Mutating a minibinder against a formyl transferase N-terminal domain-containing protein

The starting design was a helical minibinder of 93 residues, set against a mostly loop-built surface of a formyl transferase N-terminal domain-containing protein. All structures here were computer models, and the binding effects were predicted from them rather than measured.

Target sequence: MNYVFCAYREYSQNVYNKLKKRYKNIFLIKKKEDLTISNIHKIRPKYIFFPDWSWIVPNEIVKLNNCICLHESNLPKFRGGSPIQNQIIKGIEKTKTTAFLMNSKLDAGDILLQQDLSLEGSLDDVISRMEKNDYEIICKIIQGKSKRRKQRGIPSFYKRRTPEQSELINLNHPKSFMYNFIRMLADPYPNAFIRIGKRKIIFKLAKFDGRNLSFQGVIE

Starting binder: GPEEELLREAEEYLREHGLDEAIDEVLEGLRDLAMEDDPELAKEKFRTYVEEVREDIEEGEGPFRGASMEELEEFERRMIELIEAYFERRRRQ

Here is the predicted structure of the unmutated complex.
Amino acid sequence: MNYVFCAYREYSQNVYNKLKKRYKNIFLIKKKEDLTISNIHKIRPKYIFFPDWSWIVPNEIVKLNNCICLHESNLPKFRGGSPIQNQIIKGIEKTKTTAFLMNSKLDAGDILLQQDLSLEGSLDDVISRMEKNDYEIICKIIQGKSKRRKQRGIPSFYKRRTPEQSELINLNHPKSFMYNFIRMLADPYPNAFIRIGKRKIIFKLAKFDGRNLSFQGVIE
Amino acid sequence: GPEEELLREAEEYLREHGLDEAIDEVLEGLRDLAMEDDPELAKEKFRTYVEEVREDIEEGEGPFRGASMEELEEFERRMIELIEAYFERRRRQ
């Protein structure tokens, strides 16, 4: 049985490196140009996994293969882009990693597995939990320990965030909101910033103890 | 307040029309919609949900299984009315 893993981000490469130690027939596609009908046909994969893929998957590949996305929400809530950020900024502390089958509708395909995902703490903490969940879910799917079901509930959709949306604009927000805004945009995302005259304060990290919000940053 | 009234009225409708299995799903979704700032966006999200329910009915699945297309259309009309009334009440606060 062959599998394909389509991923380009550092955390997903960490997941692939763990998977390839366990499964000899799992093949990495890192570049969008390499995701072709011809390359997939040569591999004849049982599953094609997409833990972080930001590009359109060719429709013929989706129709002819079991294409599995990993998405960080309790689907059908938070379909679309930037699910981590769009949930954190709304104050959501607990969500899911959802593995689902791609179809013709964005993030609307049948769920194979879900696993709890805490959005608390630093973005590094959240990413570490995502790595663990992705590894465990993919292993369970390969082992045949999944149960296909339709998404149910009232869906919501959010657009992918842009670098322009990283501007905090002012400090007239609750401290908890500013904490979430800064931490959700830690590296490698376009960092939160505020303009003061001709300069920017770039927020790198934040801590909030319920009383004081502290941060680390640089002035450009 | 307005959200409690929305949820109460939706639950009463669902029980009265033999849709008890849908109560949790619909009320959870309405709670999320009540947080929306744009009433037109909230209604569009609900219409998208109803389209997905129609597909479930056609496949004999989900908590609305067995409902007719006429019953589904009536459900949609009633819930859209409740959503509109909610936003109107909220605007007056």

The binder faced the target with helices 2 and 3. Along the target loop from R152 to S156, binder E25 lay against R152 and G153, L33 and F46 against I154, Y49 against G153 and I154, T48 against P155, and K45 against S156. Around this patch, binder acids formed salt bridges with basic target residues: E28 and D32 with K77, E52 with R79, E55 with K105, E59 with K150, and E61 with R152. Each variant was made from, and compared with, the best design so far, called the working design.

1. Predicted binding after D32Y was far weaker. The aspartate on helix 2 had formed a salt bridge with target K77, and with tyrosine there the binder could not be placed reliably. Losing the charge, adding a bulky ring, or both may have been responsible.

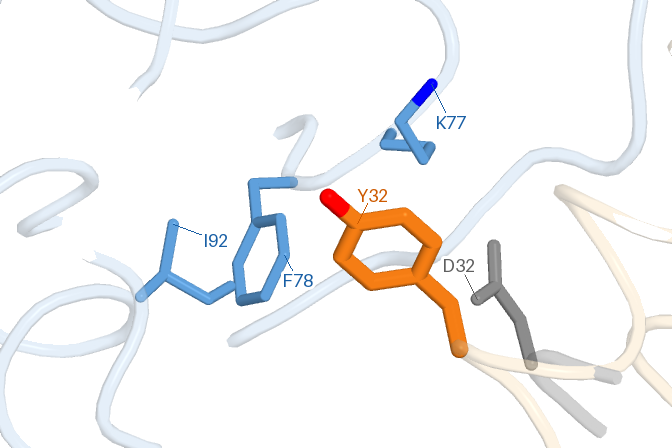
D32Y with target K77, F78 and I92; close-ups show the old side chain in gray, the new one in orange and target residues in blue. In every panel, a dashed line is a polar contact in that particular model; the text counts only contacts that most of the models share.

2. E59Q in helix 3 gave a binder predicted to be on par with the working design. The salt bridge to target K150 became a hydrogen bond, suggesting that a neutral polar partner was enough for this lysine. With nothing gained, E59 stayed.

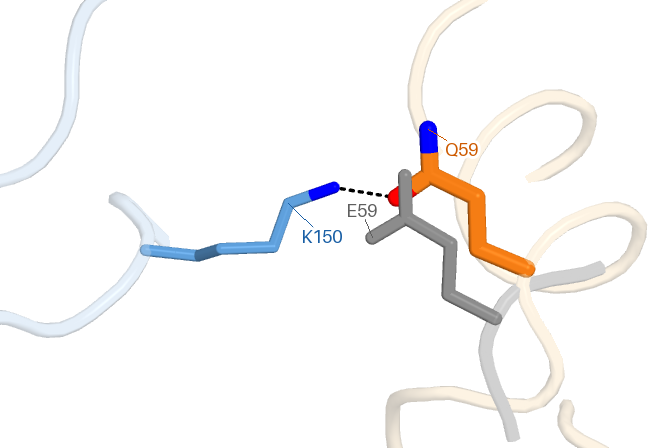
E59Q beside target K150.

3. When the binder took on Y49T, the modelled result was a large loss of binding. The tyrosine on helix 3 had rested on target G153 and I154, and the variant had no dependable pose. Glycine leaves the backbone open to a flat ring, which a short, branched threonine probably could not replace.

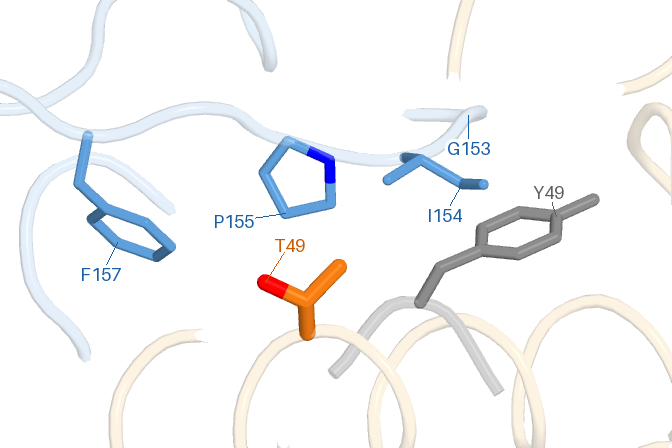
Y49T with target G153, I154, P155 and F157.

4. Engineered into the working design, D32E preserved predicted binding. Glutamate kept the salt bridge to target K77 and also packed against it. Set beside the tyrosine result, this suggested that an acid of either length suited the position. The mutation was not kept.

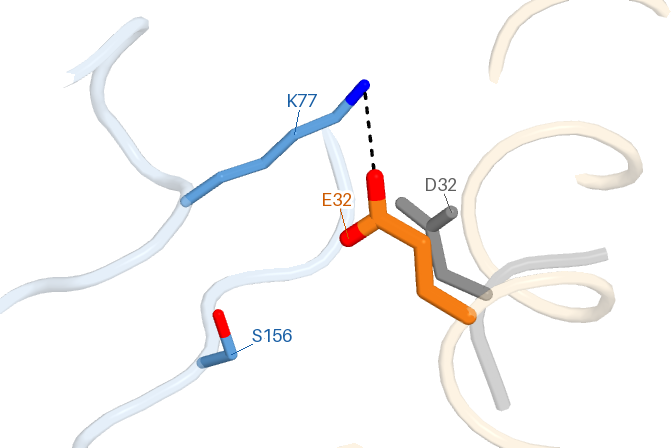
D32E with target K77 and S156.

5. The model estimated that G29P sharply diminished binding. The glycine had only grazed target I154, so that contact hardly explained the drop, and the variant's placement was uncertain. Proline lacks the backbone NH needed for helical hydrogen bonding and may have distorted helix 2.

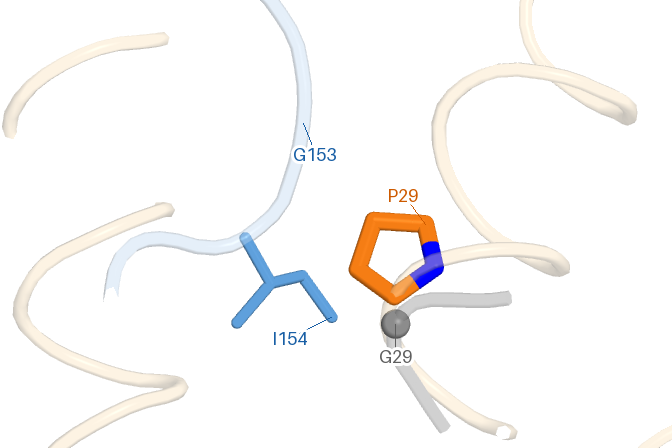
G29P near target G153 and I154.

6. Binding after E52D was computed to be much weaker. The glutamate on helix 3 had paired with target R79, and no trustworthy pose emerged with aspartate. Since the charge was unchanged, the side chain may have been too short to reach the arginine well, or less comfortable in the helix.

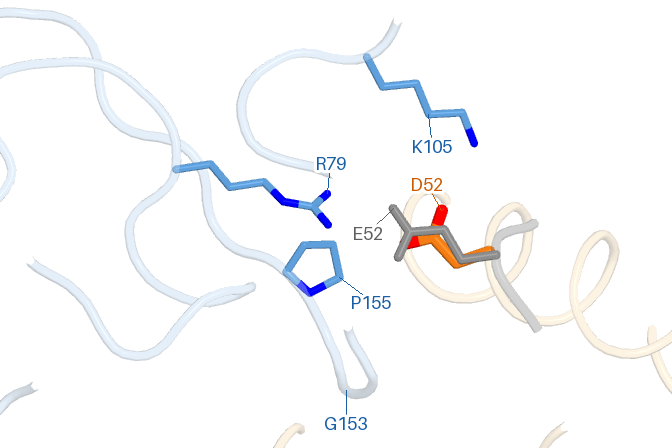
E52D with target R79, K105, G153 and P155.

7. E52Y made what was expected to be a far poorer binder than the working design. It removed the acid opposite target R79, and again the docking was unresolved. Tyrosine offered length without charge and aspartate charge without length, so this site apparently needed both.

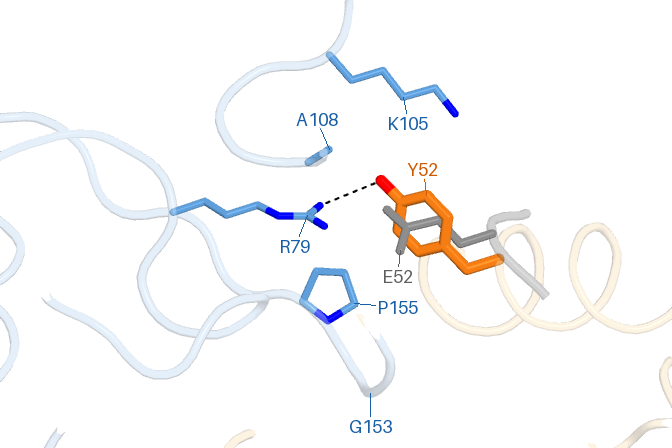
E52Y with target R79, K105, A108, G153 and P155.

8. With Y49R, the predicted result was a severe loss of binding. The ring that had covered target G153 and I154 was gone, and the model settled on no clear alternative arrangement. A flexible, positive arginine was plausibly a poor match for a loop flanked by basic residues.

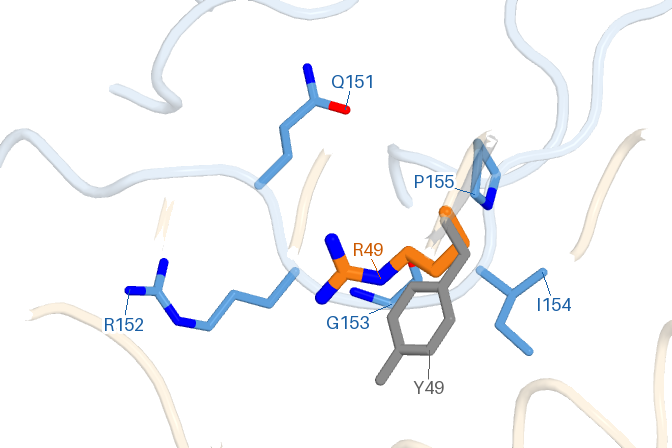
Y49R, laid onto the earlier design's pose, with target Q151, R152, G153, I154 and P155.

9. Introduced into the working design, E59D left computed binding about the same. The shorter acid still formed a salt bridge with target K150. This position thus seemed tolerant of modest changes in length or charge, and E59 was retained.

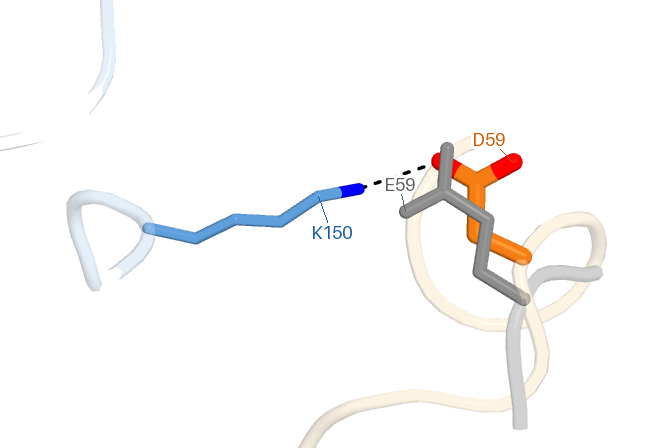
E59D beside target K150.

10. The model estimated that E28D did not appreciably change binding. The aspartate on helix 2 maintained the salt bridge to target K77, while binder K45 picked up a hydrogen bond to target Y158. That contact brought no clear benefit, and the mutation was not carried forward.

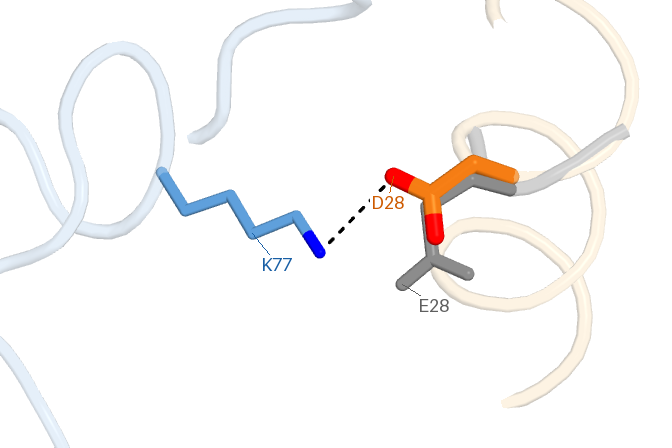
E28D beside target K77.

11. Modelled binding after Y49W was far weaker. Where tyrosine had sat on target G153 and I154, tryptophan gave no reliable complex. With a small residue, a charged one and now a larger aromatic all faring badly, the site seemed to depend on tyrosine's particular shape or chemistry.

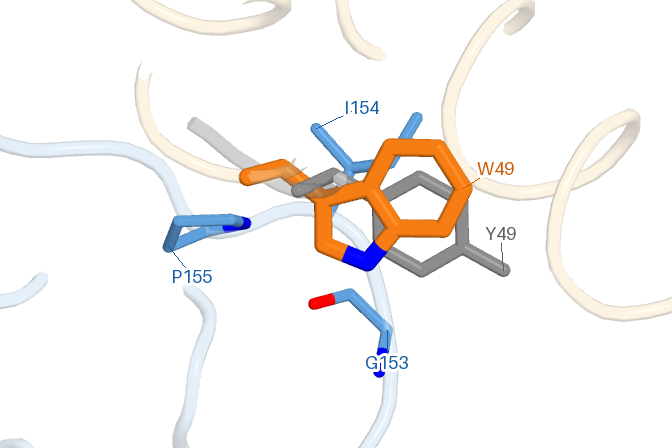
Y49W with target G153, I154 and P155.

12. T48L in helix 3 was predicted to give a poorer binder than the working design. Threonine had lain against target P155, and the leucine variant could not be positioned with confidence. A hydrophobic side chain can suit a proline neighbor, but this one may have been too large for the space.

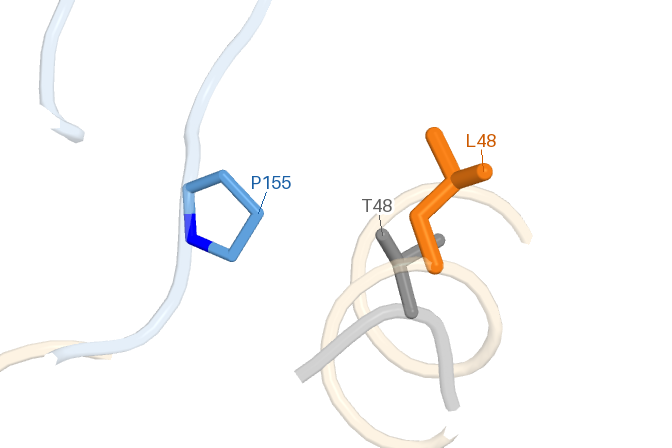
T48L beside target P155.

13. Giving the binder L33M led to a computed loss of binding. The leucine on helix 2 had packed against target I154, whereas the methionine's contacts were left uncertain. Both are hydrophobic, so leucine's branched shape perhaps fitted better than a longer, more flexible chain. The starting sequence remained the working design.

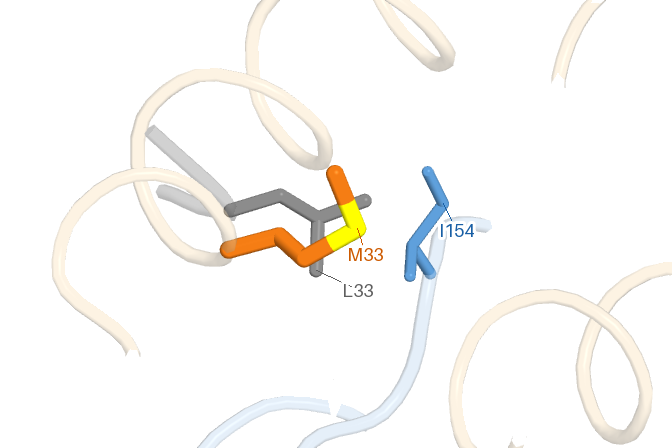
L33M beside target I154.

14. Built into the working design, V26M tightened predicted binding. Old and new side chains alike only brushed target I154, so direct contact did not explain the gain. Elsewhere, binder L30 came to rest on I154, and binder E25 lost its packing against target R152. Methionine favors helices more than valine does and may have adjusted how helix 2 sat. V26M was carried forward.

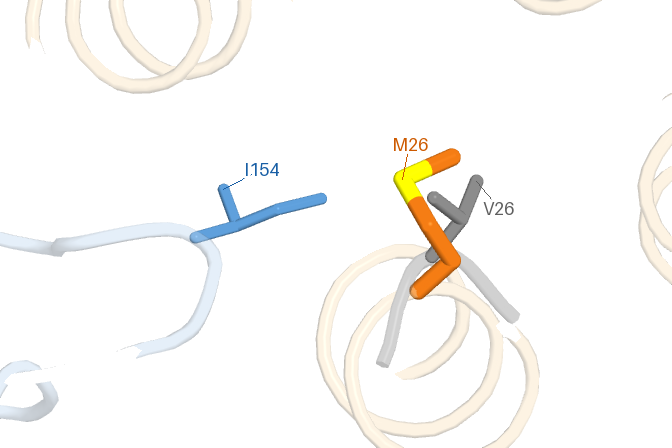
V26M near target I154.

15. The model estimated that L6F, added on top of V26M, boosted binding. Neither leucine nor phenylalanine at this helix 1 position made lasting contact with the target, although binder E25 regained its packing against target R152. The effect was presumably indirect, perhaps through packing among the binder's own helices. L6F joined the working design.

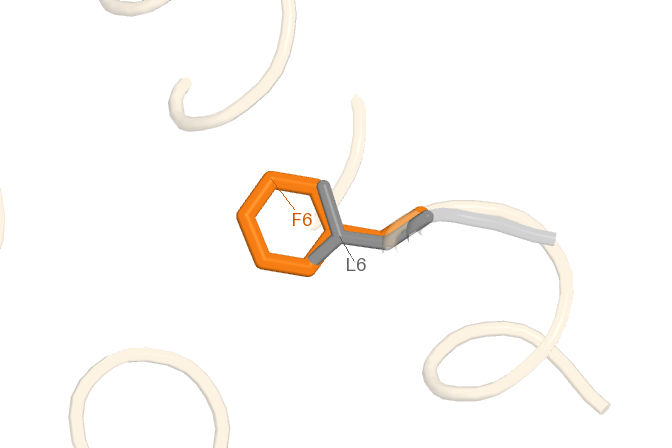
L6F, with no target residue near enough to be drawn.

16. Predicted binding after K45H was far stronger. In the working design, this helix 3 lysine had touched target S156 and hydrogen-bonded to Y158. Histidine lay along target P155, S156, F157 and Y158 and formed a hydrogen bond to the backbone of F157. Binder E36 and L41 also closed in on Y158, with E36 hydrogen-bonding to it, while packing was lost between binder E25 and target G153 and between binder E61 and target K150. A compact ring able to both pack and hydrogen-bond probably suited this loop, and shedding a positive charge near a basic surface may also have helped. K45H was kept.

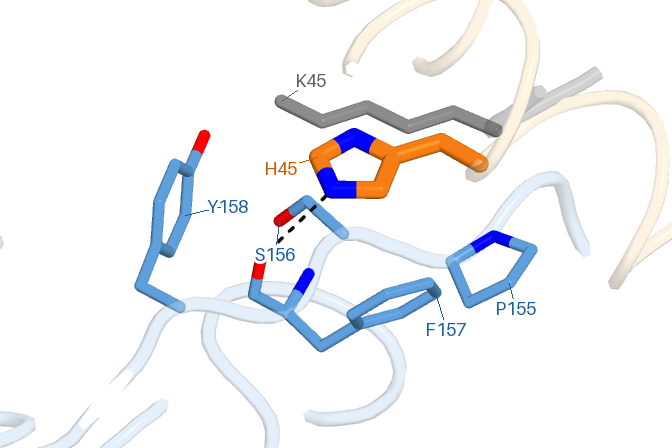
K45H with target P155, S156, F157 and Y158.

The best design overall carried L6F, V26M and K45H. It had a confidently modelled interface and was predicted to bind far better than the start.

Final binder: GPEEEFLREAEEYLREHGLDEAIDEMLEGLRDLAMEDDPELAKEHFRTYVEEVREDIEEGEGPFRGASMEELEEFERRMIELIEAYFERRRRQ

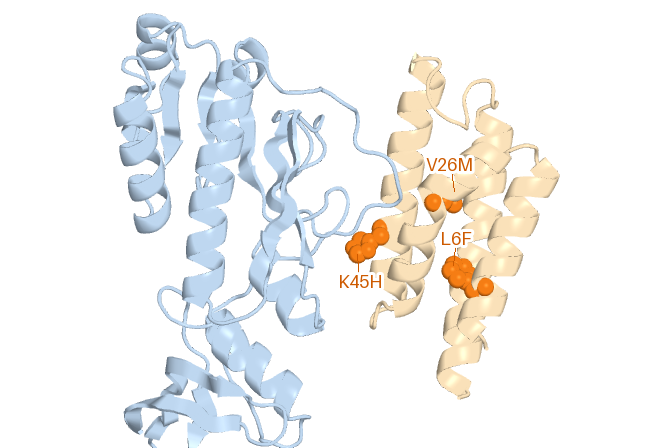
The whole final complex, with the target in pale blue, the binder in pale orange and the side chains that differ from the start as orange spheres.

For this target, the predictions favored a close fit along the loop from G153 to Y158. In the final model, binder M26, L30, L33 and F46 gave target I154 hydrophobic surroundings, binder Y49 covered G153 through P155, and binder T48 met P155 and F157. Histidine at binder position 45 extended the interface toward the target's aromatic F157 and Y158. Methionine at 26 and phenylalanine at 6 were also preferred, probably for indirect reasons.

Around that patch, the predictions favored binder acids facing the target's basic residues, above all glutamate at 52 for R79. Either acid served at 28 and 32 opposite K77, and position 59 accepted either acid or glutamine opposite K150. The changes to avoid, by these predictions, were replacing Y49 with threonine, arginine or tryptophan, shortening E52, putting tyrosine at 32 or 52, and placing proline at 29 within helix 2. Leucine at 48 and methionine at 33 carried smaller but clear predicted costs.